# Tuning a minibinder against a ModE-family regulator

The target, a putative ModE-family transcriptional regulator from Desulfobacterales, or possibly one domain of it: MRIKVKVSIINNSGVPVMGPGPLDLLAKVKEHSSISQAAKGMNLSYVKALNMLNRLEKSLGHKLFLRRRGGNDRGGTELTPFAEYYLDHYSNLEKRVTEFANAEFQSFLKEIESRGEDSRN

The starting design, a 63-residue minibinder: SMKEELAEEFAEFLRKRGVKNPVVYEKDGEIKYKGRPDEITPEQFERLYNRFMMGDYDDDDEQ

Predicted complex (target, then binder):
Amino acid sequence: MRIKVKVSIINNSGVPVMGPGPLDLLAKVKEHSSISQAAKGMNLSYVKALNMLNRLEKSLGHKLFLRRRGGNDRGGTELTPFAEYYLDHYSNLEKRVTEFANAEFQSFLKEIESRGEDSRN
Amino acid sequence: SMKEELAEEFAEFLRKRGVKNPVVYEKDGEIKYKGRPDEITPEQFERLYNRFMMGDYDDDDEQ
């Protein structure tokens, strides 16, 4: 038995601004240096991927990507230093929240088992 | 245009979720809904668009 955890960031209006979808897309842009290739890796249209990235950029208030020279058959898109920093730290935040939840779930299961031993009276 | 393509994709997203005649269009860089208000309220439209823009695959109970 295991617990499932999903981490998302919402703004004060309840609008989601970051979560598993944008995280995966941003990571794929870093990997491929191409929004088009990142979109393909997620089975997204280029248009949807571009709009997801623009929406994320607006929500964070920082530029996330740079155009680079040398574009042959590659996209020529790289992450800004801010985007790389954000990607790394958000990934760590998600991992730490998930690890904490799993540990708490194990403690919960032990407490339920201990109650079962005490309830025989 | 690119935004018109996005509007078409979102309309298809709505159809798969039971919206019978979703009229979605782009105006001034924004995606707008012109369907019946009693089928989708403005609040429901916002929530569905936010889910669509977050990648859609975060909702396991739609399988």

The site centered on a target helix carrying V47, K48, N51, M52 and R55, with S45 just before it and a neighboring patch around P16, M18 and P22. The binder's first helix met the stretch from S45 to N51 through M2, K3, E5, L6 and E9. Its second helix brought N50, F52, M53 and M54 against the target helix and the patch, then gave way to an acidic tail.

Every structure and outcome here came from computation, not measurement. Each trial mutated the best design so far, called the template, and was judged against it.

## Trial 1: G55L

When G55L was introduced into the starting design, predicted binding improved. The binder's glycine, in the loop just past helix 2, had only grazed target M52. Leucine settled against target G21, L44 and M52, so the gain probably came from placing a side chain where there had been none. G55L was carried forward.

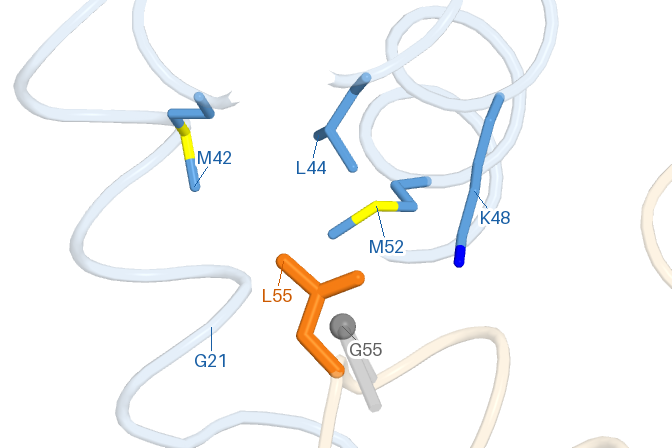
G55L beside target G21, M42, L44, K48 and M52, with the old side chain gray, the new one orange and target residues blue. Each close-up shows one of several predicted models, with close polar atoms joined by dashes; the text goes by what most predictions agree on, which may be fewer bonds.

## Trial 2: F52Y

The predicted affinity conferred by F52Y exceeded that of the template. At this helix 2 position, both residues lay against target K48 and shared a backbone hydrogen bond with it, so the contacts did not explain why an added hydroxyl helped. The template now carried F52Y+G55L.

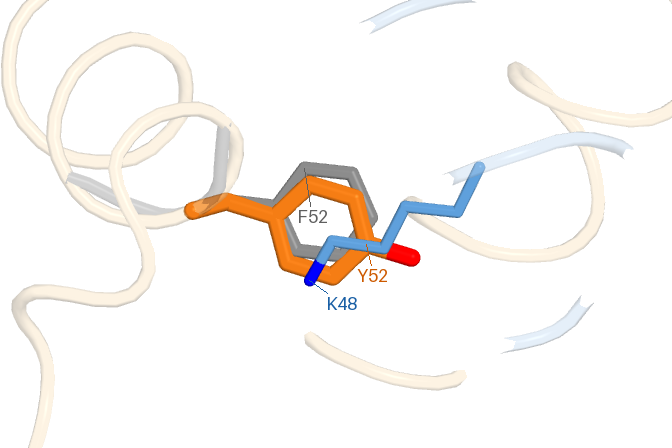
F52Y beside target K48.

## Trial 3: K3V

After K3V, the computed affinity was lower. The helix 1 lysine had rested against target N51, which the shorter valine hardly reached. Meanwhile, binder M2 gained a backbone hydrogen bond to N51, and binder E9 gained contact with target V47. This mixed exchange offered no clear explanation, and the template stayed as it was.

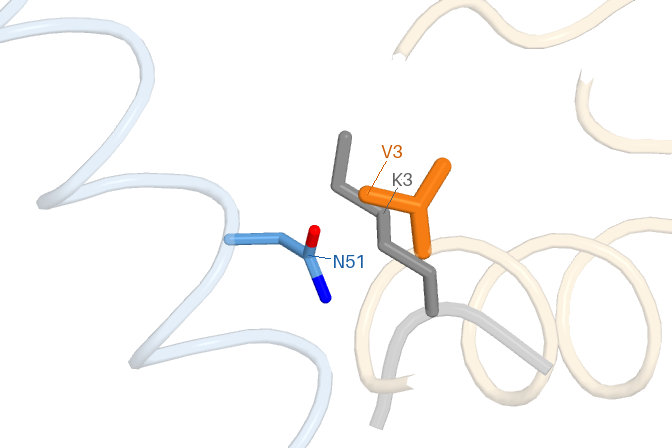
K3V beside target N51.

## Trial 4: E5A+E9F+M54L+D56V

The modelled interaction of the E5A+E9F+M54L+D56V variant lost much strength against the template, and the binder could not be placed reliably. In the template, E5 had touched target V47, E9 had hydrogen-bonded to target S45, M54 had covered the target's P16 patch, and D56 had formed a salt bridge with target K6. With all four changed together, none could be singled out. The set was discarded.

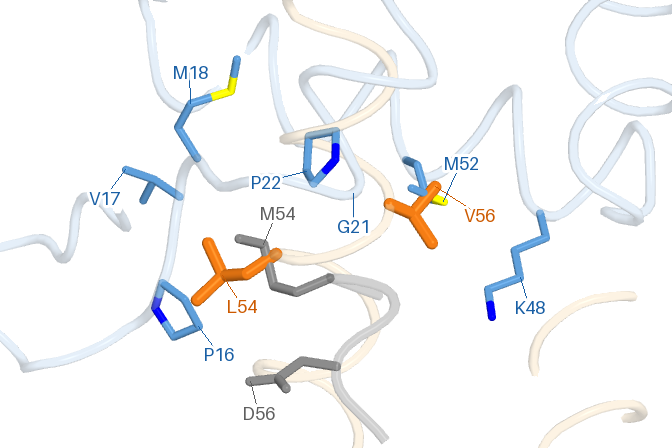
M54L and D56V laid onto the template's pose, with target P16, V17, M18, G21, P22, K48 and M52.

## Trial 5: K34R+G35A+D38G+L55G

When K34R+G35A+D38G+L55G was introduced, predicted binding weakened. Binder loop positions 34, 35 and 38 had no lasting contact with the target before or after. Returning position 55 to glycine gave up the packing against target G21, L44 and M52, and binder Y57 lost a hydrogen bond to target K48. Trial 1 made that reversal the likeliest cause, though it was not isolated here. The template was kept.

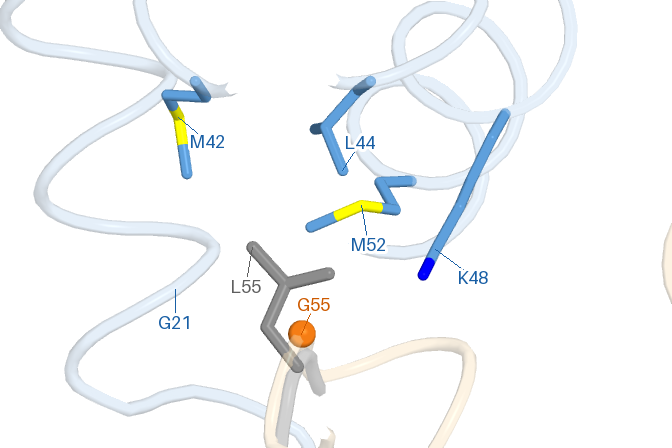
L55G beside target G21, M42, L44, K48 and M52.

## Trial 6: K3L+E9D+Y49H+L55I

The computed affinity conferred by K3L+E9D+Y49H+L55I trailed far behind the template's, and the binder shifted on the target. Its L3 lost hold of target N51, its shorter D9 lacked the bond to target S45, and its H49 merely skimmed target R55, as tyrosine had. Binder I55 moved onto target P16, V17 and M18, while binder M54 left P16 and V17 and binder N50 lost its bond to R55. No one mutation could be blamed for this rearrangement, and none was kept.

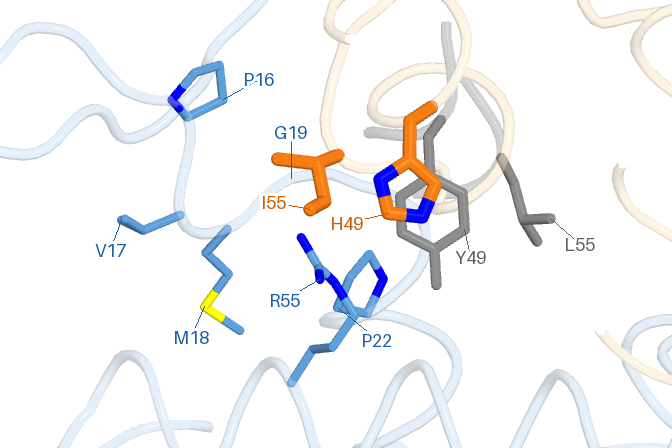
L55I and Y49H near target P16, V17, M18 and R55, with the old binder laid onto the new pose.

## Trial 7: D59G

After D59G, the predicted affinity was about the same. Neither residue at this tail position engaged the target consistently, suggesting that the charge there contributed little. D59 stayed.

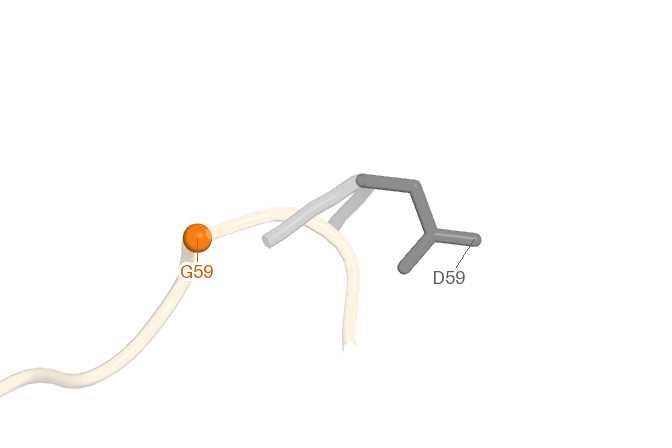
D59G, with the old binder laid onto the new pose and no target residue near enough to draw.

## Trial 8: Y49F

The modelled interaction of the Y49F variant roughly kept the template's strength. Both rings at this helix 2 position only brushed target R55, so the hydroxyl seemed dispensable. Binder K3 also stopped leaning on target N51, at no evident cost. The mutation was not adopted.

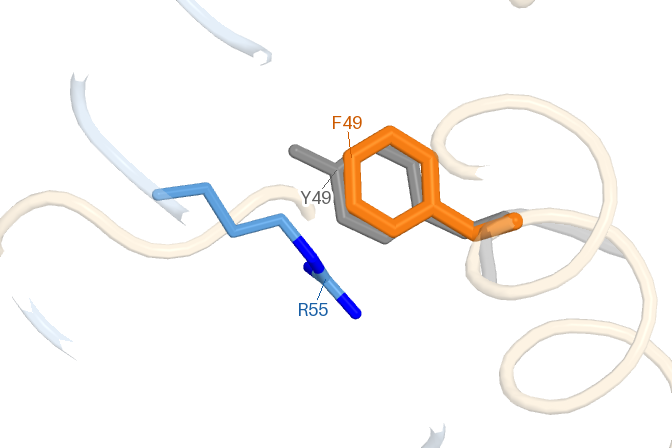
Y49F beside target R55.

## Trial 9: E9Y

When E9Y was introduced, predicted binding weakened sharply, and no dependable binding arrangement emerged. The helix 1 glutamate had hydrogen-bonded to target S45, at the start of the target helix. Helix starts generally welcome negative charge, and target K48 was close by, so a bulky neutral ring was probably a poor substitute. E9 was retained.

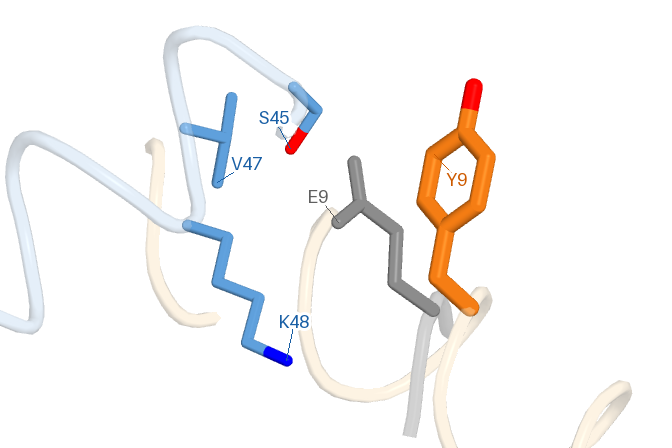
E9Y laid onto the template's pose, with target S45, V47 and K48.

## Trial 10: M54W

The predicted affinity conferred by M54W fell far below the template's. From the end of binder helix 2, methionine had nestled among target P16, V17, M18 and P22. Tryptophan traded M18 for target R55, and binder Y57 lost its bond to target K48. Both side chains are hydrophobic, so the patch apparently needed a particular shape as well. M54 stayed.

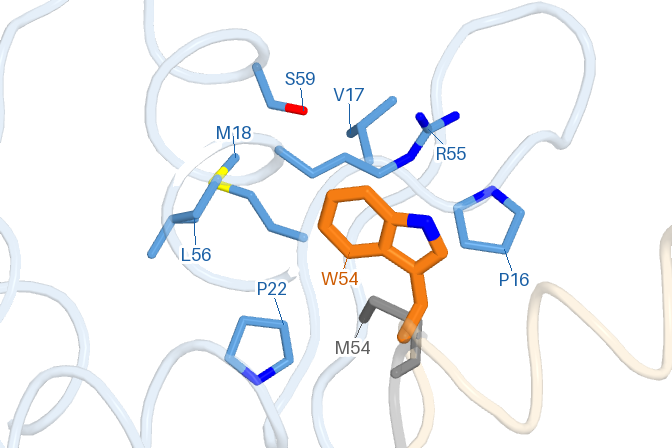
M54W among target P16, V17, M18, P22 and R55.

## Trial 11: D61P

After D61P, the computed affinity was essentially unchanged. This tail position had no regular target partner in either form, which may be why it tolerated both a lost charge and a stiffer backbone. The template did not change.

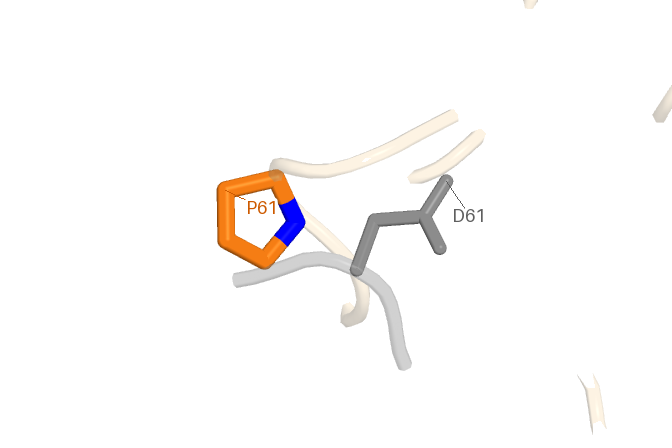
D61P, with no target residue close enough to draw.

## Trial 12: L6Q

The modelled interaction of the L6Q variant was far weaker than the template's. The helix 1 leucine had pressed against target K48 and N51. Glutamine kept touching N51 and even hydrogen-bonded to it, but lost K48. Lysine's long hydrocarbon stem makes a good surface for leucine, and a new polar bond apparently could not repay that loss. L6 was kept.

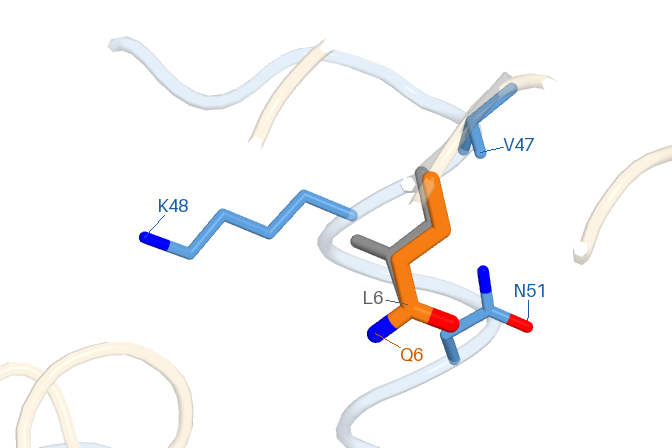
L6Q beside target V47, K48 and N51.

## Trial 13: L55N

When L55N was introduced, predicted binding was left about the same. Asparagine in this binder loop held on to target M52, gave up target G21 and L44, and hydrogen-bonded to target K48. Here a polar bond did seem to offset lost packing, so the position did not strictly need a hydrophobic residue. The template kept L55.

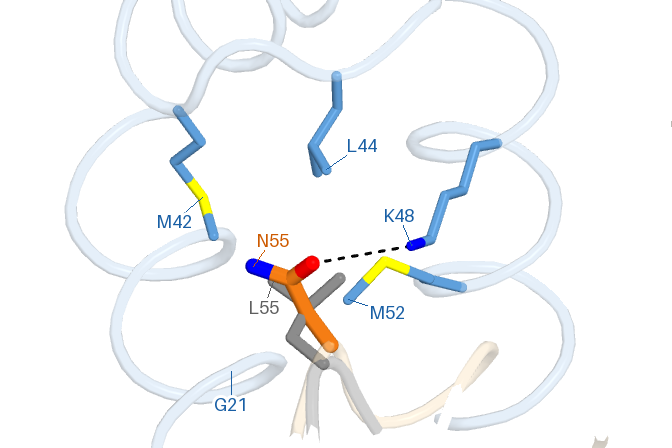
L55N beside target G21, M42, L44, K48 and M52.

## Trial 14: K3T+M53F+D56N+Y57L

The computed affinity conferred by K3T+M53F+D56N+Y57L lagged far behind the template's, and the binder's placement became uncertain. All four original residues had target partners: K3 touched N51, M53 lay across N51, M52 and R55, D56 paired with K6, and Y57 bonded to K48. A rigid ring at 53 or the altered polar groups could have been responsible, but the trial did not separate them. The set was dropped.

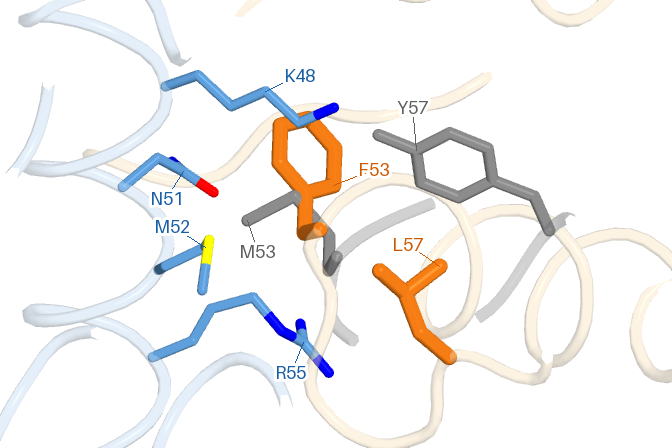
M53F and Y57L with target K48, N51, M52 and R55.

## Trial 15: M53E

After M53E, the predicted affinity was lower. Glutamate in binder helix 2 exchanged methionine's packing against target N51, M52 and R55 for a hydrogen bond to N51 and a salt bridge with R55. Among other adjustments, binder N50 lost its own bond to R55 and slid from target P16 to V15. Matching the arginine's charge was apparently worth less than the contacts it displaced. M53 stayed.

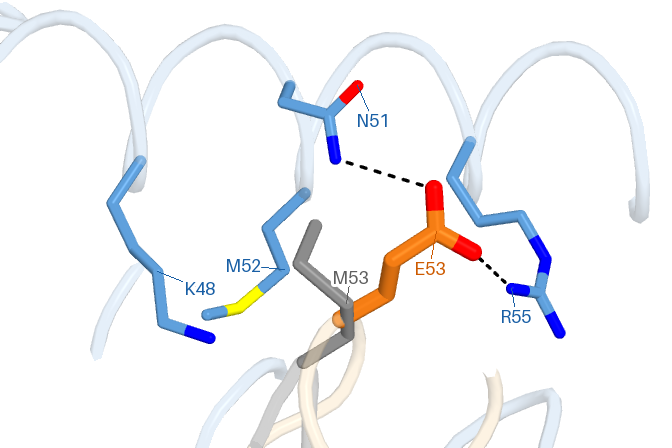
M53E beside target K48, N51, M52 and R55.

## Trial 16: E5D

The modelled interaction of the E5D variant was about as strong as the template's. The shorter acid in helix 1 still reached target V47, which may explain the tolerance, while binder K3 switched from packing against target N51 to hydrogen bonding with it. E5 was retained.

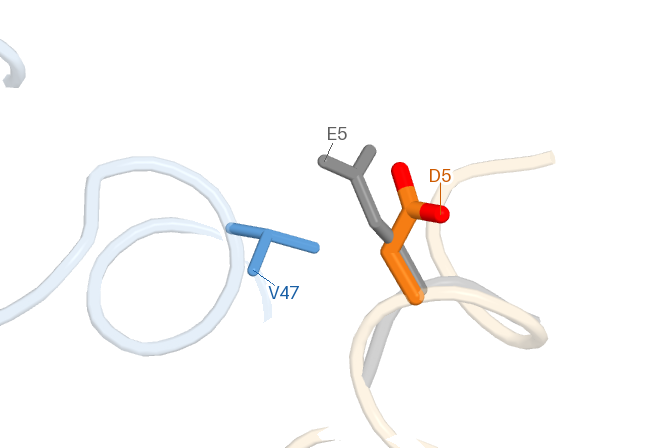
E5D beside target V47.

## Trial 17: K3V+D38G+P42Q+E62Q

When K3V+D38G+P42Q+E62Q was introduced, predicted binding improved. As in trial 3, binder V3 scarcely met target N51, binder M2 gained a backbone hydrogen bond to N51, and binder E9 reached target V47. Yet K3V alone had done worse, so the gain seemed to need at least one of its companions. Binder loop positions 38 and 62 and helix 2 position 42 made no sustained target contact before or after, leaving the gain unexplained. All four mutations entered the template.

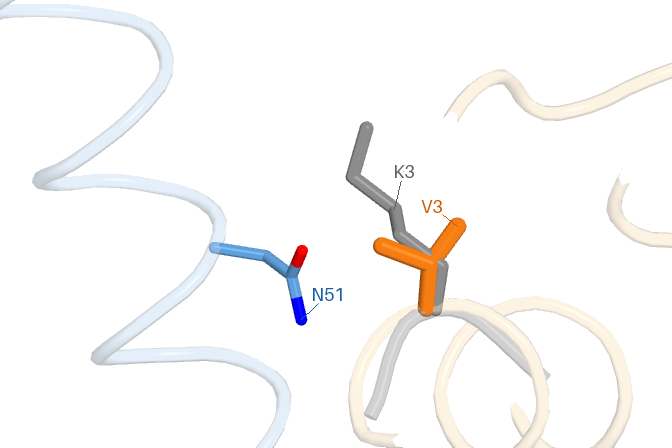
K3V, one of this variant's mutations, beside target N51.

## Trial 18: E9K

The predicted affinity conferred by E9K trailed the new template's by a wide margin, and no trustworthy pose was found. The binder's glutamate had bonded to target S45 and rested against V47. Lysine cannot accept a hydrogen bond as a carboxylate does, and its positive charge was probably unwelcome near target K48. E9 stayed.

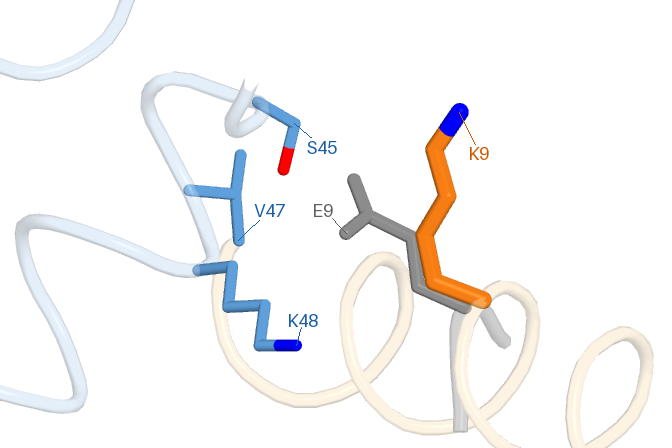
E9K beside target S45, V47 and K48.

## Trial 19: L6M+N50D+Y52F+M53L

After L6M+N50D+Y52F+M53L, the computed affinity was much lower. Binder M6 added target V47, D50 formed a salt bridge with target R55, L53 kept methionine's partners, and binder E9 and M54 gained contacts too. However, binder F52 lost the backbone bond to target K48, M2 lost target L50 and its bond to N51, and E5 lost V47. These losses, or the undoing of trial 2, may have outweighed the gains, but no cause was isolated. The set was rejected.

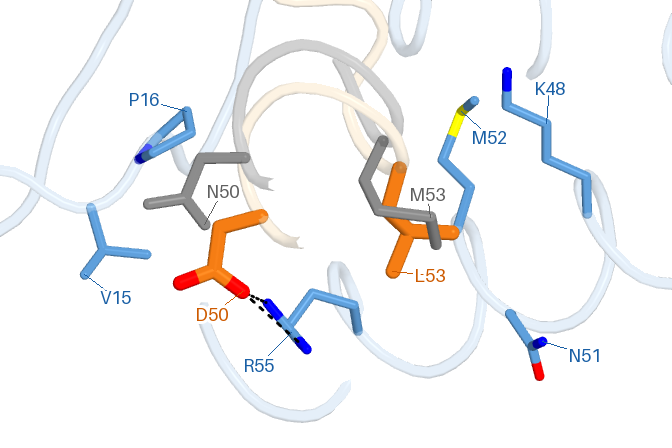
M53L and N50D with target V15, P16, K48, N51, M52 and R55.

## The best design

The design from trial 17 was the best overall, carrying K3V+D38G+P42Q+F52Y+G55L+E62Q. It was predicted to bind far better than the start, and its interface was modelled with confidence.

Its sequence: SMVEELAEEFAEFLRKRGVKNPVVYEKDGEIKYKGRPGEITQEQFERLYNRYMMLDYDDDDQQ

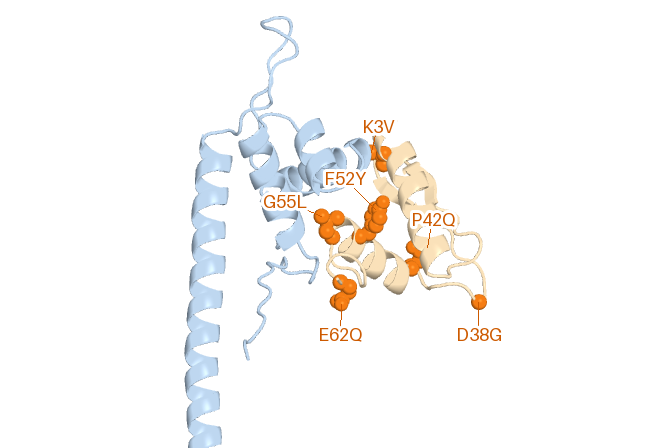
The whole final complex, with the target pale blue, the binder pale orange and side chains that differ from the start as orange spheres.

## What this target wants from a binder

On binder helix 1, the predictions favored glutamate at 9, facing target S45, and leucine at 6, against target K48 and N51. Binder M2, never mutated, covered target Y46, V47 and L50, while position 5 accepted either acid. On helix 2, they favored flexible, nonpolar methionines at 53, across target N51, M52 and R55, and at 54, among target P16, V17, M18 and P22. Tyrosine beat phenylalanine at 52, beside target K48.

Just beyond that helix, position 55 did best with a side chain resting on target M52, whether leucine or asparagine. Binder N50, D56 and Y57 supplied polar links to target R55, K6 and K48 respectively, though none was tested alone. Tail positions 59 and 61 tolerated change, and valine at 3 was favored only in combination.

The predictions argued against an aromatic or positive residue at binder position 9, tryptophan at 54 and glycine at 55. They also disfavored trading nonpolar packing at 6 or 53 for polar contacts, even when the new hydrogen bond or salt bridge did form in the model.